# Reading a minibinder interface, one mutation at a time

Let's begin with an 84-residue helical minibinder and the protein it sits against, a response regulator receiver from Bacteroidota.

The starting design: SEDRKTLLKLAKIVKKGRKKVKKGIDDLEEIKEMKKEIKEYIKIVKKYVGKEGYPYYQTILELFEDILEELEELEEEMKKKKKQ

The target: MRNLKNLLVDDDEISLMLSEMMFEKDSFFEEPKKFLDGTYALEYLKQDYSDDKTYAIILDINMPLMNGWEFLESIEPFVSAQNTYVFMLSSSSDQSDIEKSNTIDLVKGYFTKPLQTEHLNKIQELINK

Predicted complex (target, then binder):
Amino acid sequence: MRNLKNLLVDDDEISLMLSEMMFEKDSFFEEPKKFLDGTYALEYLKQDYSDDKTYAIILDINMPLMNGWEFLESIEPFVSAQNTYVFMLSSSSDQSDIEKSNTIDLVKGYFTKPLQTEHLNKIQELINK
Amino acid sequence: SEDRKTLLKLAKIVKKGRKKVKKGIDDLEEIKEMKKEIKEYIKIVKKYVGKEGYPYYQTILELFEDILEELEELEEEMKKKKKQ
Repeated sequence: MRNLKNLLVDDDEISLMLSEMMFEKDSFFEEPKKFLDGTYALEYLKQDYSDDKTYAIILDINMPLMNGWEFLESIEPFVSAQNTYVFMLSSSSDQSDIEKSNTIDLVKGYFTKPLQTEHLNKIQELINK
Repeated sequence: SEDRKTLLKLAKIVKKGRKKVKKGIDDLEEIKEMKKEIKEYIKIVKKYVGKEGYPYYQTILELFEDILEELEELEEEMKKKKKQ
């Protein structure tokens, strides 16, 4: 496994806390980095990004200041879809959001909150392929 | 809302429980007592499954059940060692 970096980006404190615990209980995943704000996650990624690392980013859509779509637009110029796996995590299964996510190469999946074991299994499958 | 306060309280409780198990418990009586507490939280959380915020209560329930399973494994290991 190349240096796997797990990022949780979500303005909901409860969602972040529960998602973190789901990651920590799975032996495949390392402890995730939590961000309550897309702008802090963006700053972290600008400093940390390397083609030699693998990134799994769990990204909430509806956030104040910088929503999930704006976050994706901001990182797209400097990350590669080859080593960066974005999974949208939304409180709703809005069909237009699902369709939009399917047009973005960085986005590898769309999950409805809360983060579940089956989502983590899917993430592991995709990264290991 | 009161549901969010309850969710936050339960999420913090399960987080504390996970930290304690992760640190390790080397006292059989402490494990037994913690199992009783976790079983009570499972009963409490099950009352909320299906209410507003349902997806989060299901996650909290799963996390408590994982703690209970880990405690049961630790208890079995310690019983075997103490018999020897």

The binder lays helices 1 and 3 over a hydrophobic patch formed by the target's I14, M17, L18, M21, M22 and P114. Around it, binder R4, K15, E62 and D66 make salt bridges. Both the complexes we'll discuss and their binding outcomes are computed predictions, not measurements.

Each round tests a mutation on the best design so far, which we'll call the parent.

## 1. R4L

Binder R4, on helix 1, pairs with target D12 and rests against target I14. Leucine here is predicted to diminish binding. It only grazes I14 and cannot form the salt bridge, which is probably the cost.

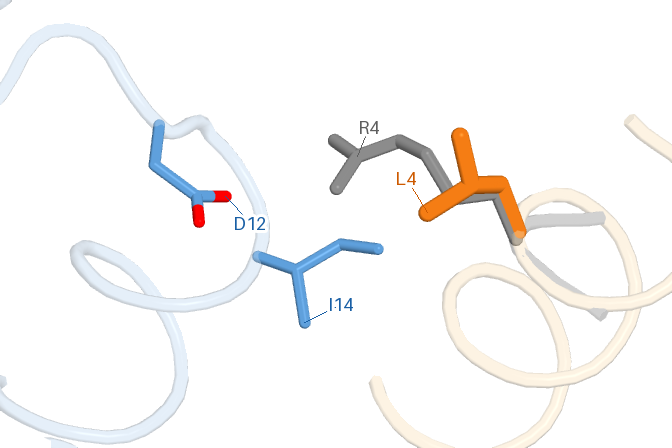
R4L near target D12 and I14, with the old side chain gray, the new one orange and target residues blue. Each close-up shows one of several predicted models, with close polar atoms joined by dashes; only those that persist from model to model count as bonds in the text.

## 2. R4N

Now we give the same arginine's place to asparagine, which is short and polar. This design is predicted to bind more weakly. The bridge to target D12 disappears and N4 hardly reaches target I14, although binder L7 now does. Polarity alone seems a poor substitute for reach and charge.

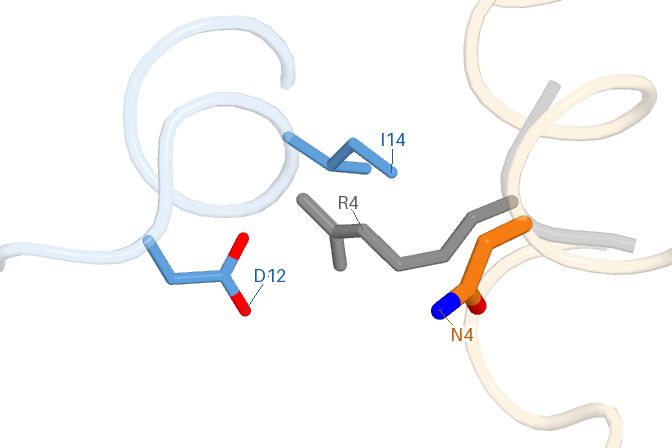
R4N with target D12 and I14.

## 3. L63Y

Over on helix 3, binder L63 lies against target M21 and M22. Tyrosine is predicted to diminish binding. It keeps those contacts, adds target L18 and hydrogen-bonds to the backbone of L18 and M22. But binder T59 loses both of those residues, so the ring may be crowding its neighbor.

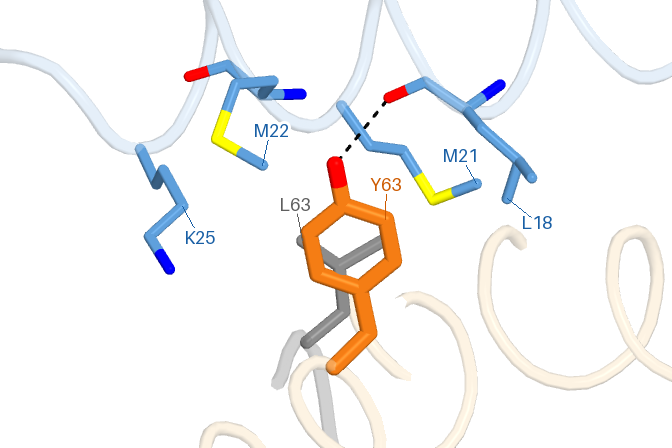
L63Y with target L18, M21, M22 and K25.

## 4. R4F

Back at binder R4, beside target D12 and I14, we try phenylalanine. The prediction is much weaker binding. Both the ring and binder L7 pack against I14, but that apparently cannot repay the lost salt bridge in this parent. The contacts don't explain why the drop is so large.

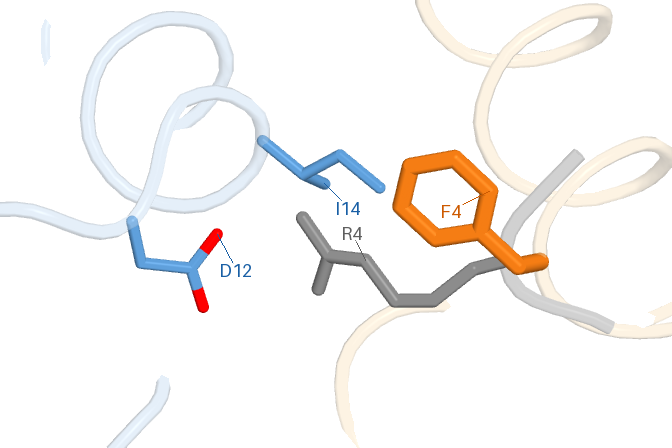
R4F with target D12 and I14.

## 5. A11M

Binder A11 just brushes target M17, L18 and M21. Lengthening it to methionine is predicted to diminish binding. The new side chain presses on target I14, M17 and L18, while binder K15, T59 and I60 each give up some hydrophobic contact. The extra bulk probably props the surfaces apart.

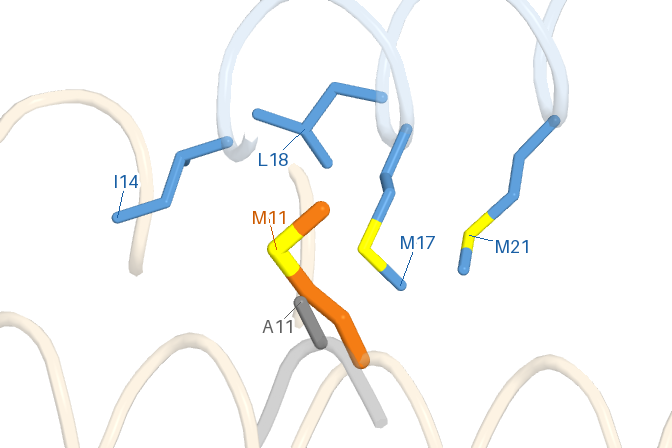
A11M with target I14, M17, L18 and M21.

## 6. K15Y

Binder K15 lies across target M17 and M21 and pairs with target E20, close to the like charge of target K34. With tyrosine, the design is predicted to bind more tightly, and it becomes our parent.

The ring covers M17, E20 and M21, and the hydroxyl hydrogen-bonds to E20 and K34. Binder K19 now forms salt bridges with target E20 and E24, and binder K22 with E24, though binder T59 loses its packing. Tyrosine likely suits this spot because it can serve both acid and base without repelling either.

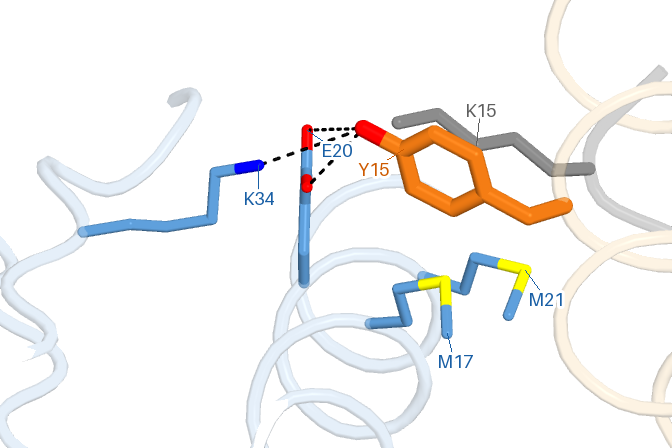
K15Y with target M17, E20, M21 and K34.

## 7. K12R

Binder K12 leans on target M17. Arginine leaves predicted binding about the same, so the lysine stays. R12 keeps that contact and adds a salt bridge to target E13, but an exposed ion pair may gain little over contact with water.

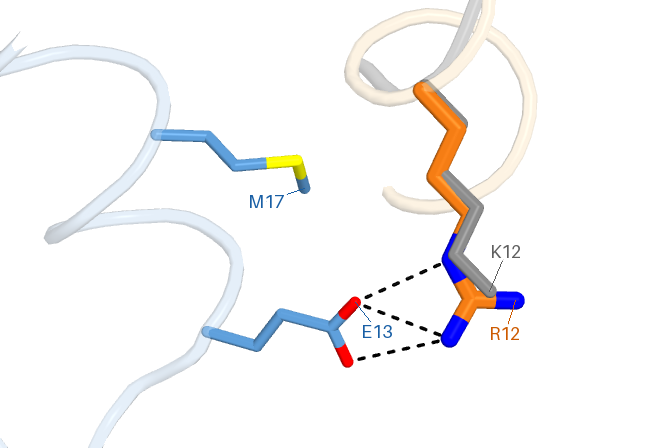
K12R with target E13 and M17.

## 8. L8K

Next is binder L8, which touches target I14. With lysine, predicted binding is essentially unchanged, and we keep the parent. Lysine's carbon chain still meets I14 while its tip pairs with target E13. Again, reaching E13 seems to earn little.

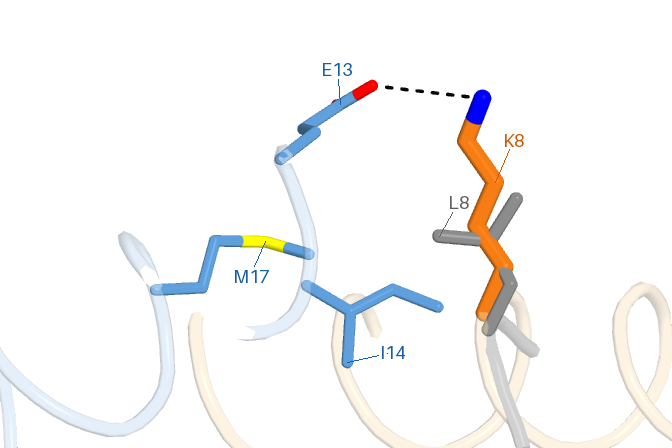
L8K with target E13, I14 and M17.

## 9. R18H

In this parent, binder R18 simply rests on target M21. Histidine is predicted to boost binding, so we carry it forward alongside Y15.

H18 sits against both M21 and target E24, and hydrogen-bonds to E24. Binder K22 trades its salt bridge with E24 for a backbone hydrogen bond, and binder L63 reaches target K25. A compact polar ring plausibly fits this edge of the patch better than a long, flexible arginine.

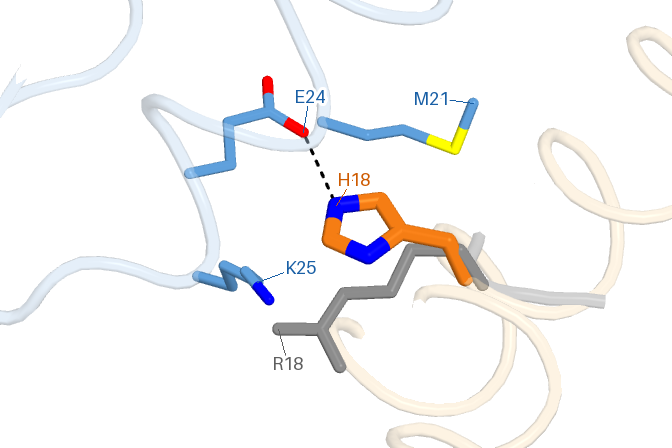
R18H with target M21, E24 and K25.

## 10. I60Q

Binder I60 meets target L18, in the middle of the patch. Changing it to glutamine is predicted to diminish binding sharply. Q60 still touches L18, but binder L7 and Y56 lose target I14, and binder V14 loses target M21. A polar amide in these oily surroundings probably unsettles the wider packing.

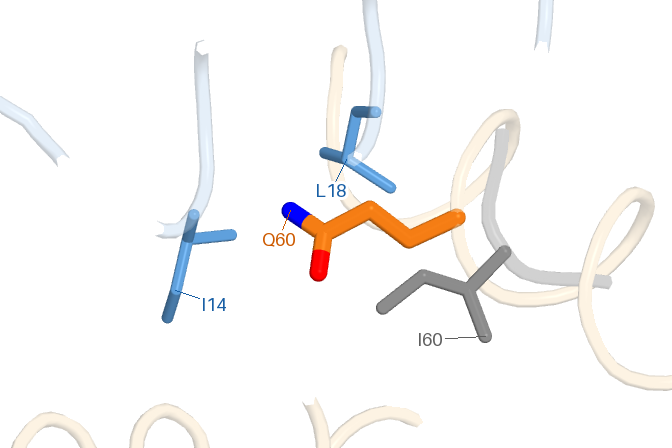
I60Q with target I14 and L18.

## 11. K22M

What about methionine at binder K22, which hydrogen-bonds to the backbone of target E24? Predicted binding holds roughly steady, and the parent stands. Methionine scarcely touches E24, suggesting that this peripheral bond contributes little.

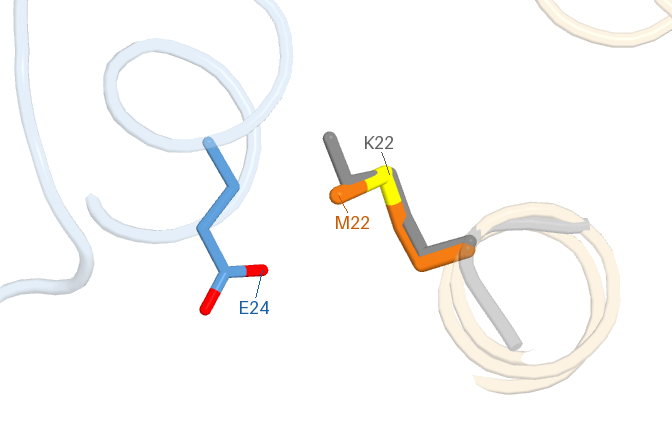
K22M with target E24.

## 12. K51L

Binder K51 sits in a loop and has no lasting contact with the target. Leucine makes no real difference to predicted binding and isn't kept. It doesn't engage the target either, which likely explains the result.

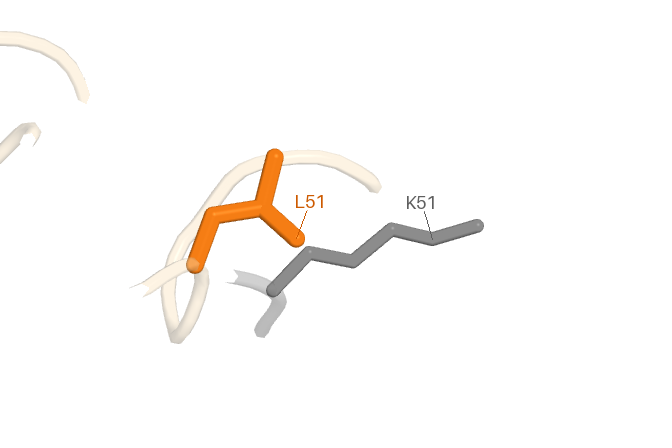
K51L, with no target residue close enough to draw.

## 13. V14A

Here we trim binder V14, which contacts target M21, to alanine. The design is predicted to bind about as well as the parent, which we retain. Alanine still reaches M21, while binder L63 gains packing against target M22, and binder D66 against target K25. Small adjustments may absorb the lost bulk.

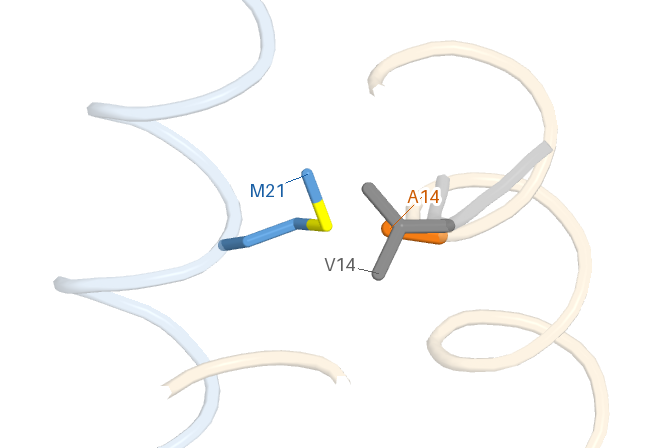
V14A with target M21.

## 14. R4L

We return to leucine at binder position 4, now with Y15 and H18 in place. The parent's arginine still pairs with target D12 and touches target I14. This time predicted binding is about level, and R4 stays.

Leucine makes no stable contact, but binder Y56 regains a hydrogen bond to D12 that it had in the starting design. That bond, or the remodeled contacts farther along helix 1, may cushion the loss. A mutation's effect can depend on its parent.

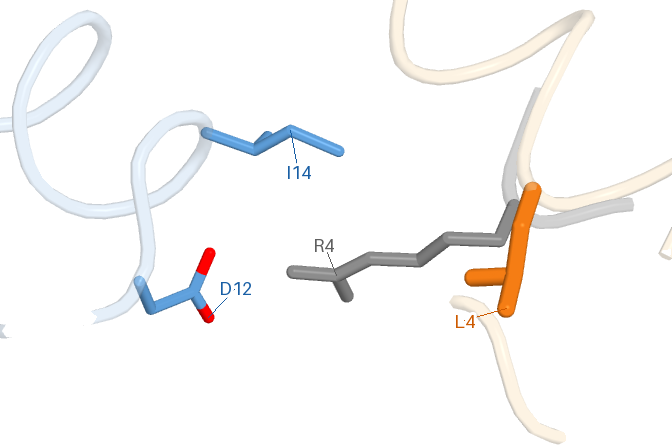
R4L in the later parent, with target D12 and I14.

## 15. L7V

Binder L7 packs against target I14. Shortening it to valine has little effect on predicted binding, so we keep leucine. Valine holds the same contact, and binder L63 picks up target M22. Either hydrophobic side chain seems adequate.

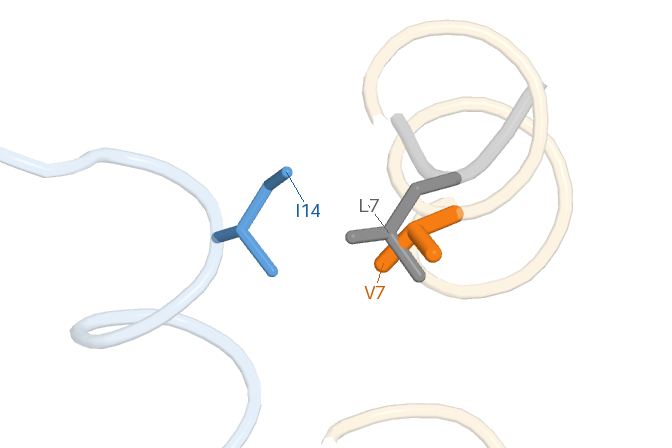
L7V with target I14.

## 16. H18M

Binder H18 touches target M21 and hydrogen-bonds to target E24. With methionine, the design is predicted to bind more weakly and is set aside. Only the M21 contact remains, just as with arginine, which suggests that engaging E24 is histidine's advantage.

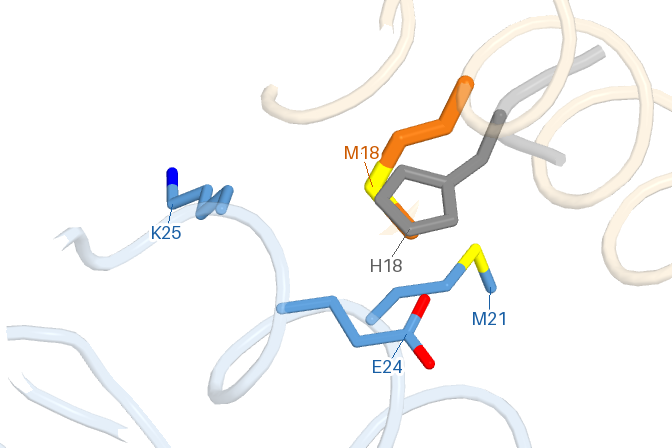
H18M with target M21, E24 and K25.

## 17. Y15I

Binder Y15 covers target M17 and M21 and bonds to target E20 and K34. Isoleucine is predicted to diminish binding greatly. It keeps the methionines but loses the hydrogen bonds. Binder H18 also loses its bond to target E24, and binder K19 its bridge to E20. Tyrosine's reach and hydroxyl appear to support this whole polar network.

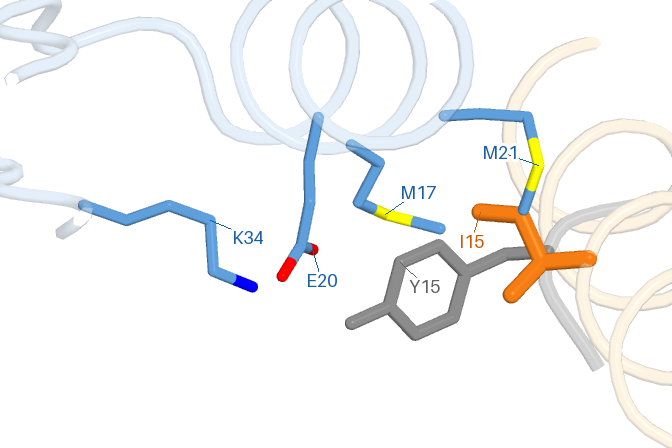
Y15I with target M17, E20, M21 and K34.

## What this target wants

Our best design carries K15Y and R18H, and is predicted to bind far more tightly than the start, with a confidently modeled interface.

The final design: SEDRKTLLKLAKIVYKGHKKVKKGIDDLEEIKEMKKEIKEYIKIVKKYVGKEGYPYYQTILELFEDILEELEELEEEMKKKKKQ

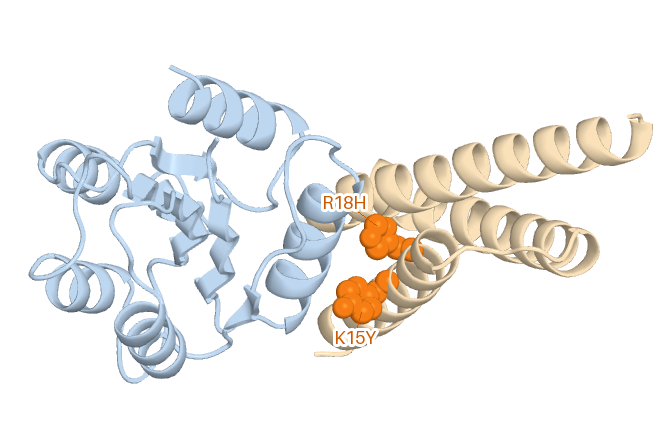
The final complex, with the target pale blue, the binder pale orange and side chains that differ from the start as orange spheres.

The predictions favor a snug hydrophobic center: binder I60 against target L18, L63 against target M21, and a small residue at binder position 11. Binder P55 and Y56 cover target P114, though neither was mutated.

At the rim, they favor rings that both pack and hydrogen-bond: binder Y15 for target E20 and K34, and binder H18 for target E24. Arginine is the safest choice at binder position 4, facing target D12, although it matters less in the later parent. Binder positions 7, 8, 12, 14, 22 and 51 tolerate the changes tried, and extra salt bridges to target E13 bring no clear predicted gain.

Finally, the predictions argue against added bulk at binder positions 11 and 63, a polar side chain at 60, and purely hydrophobic replacements at 15 and 18.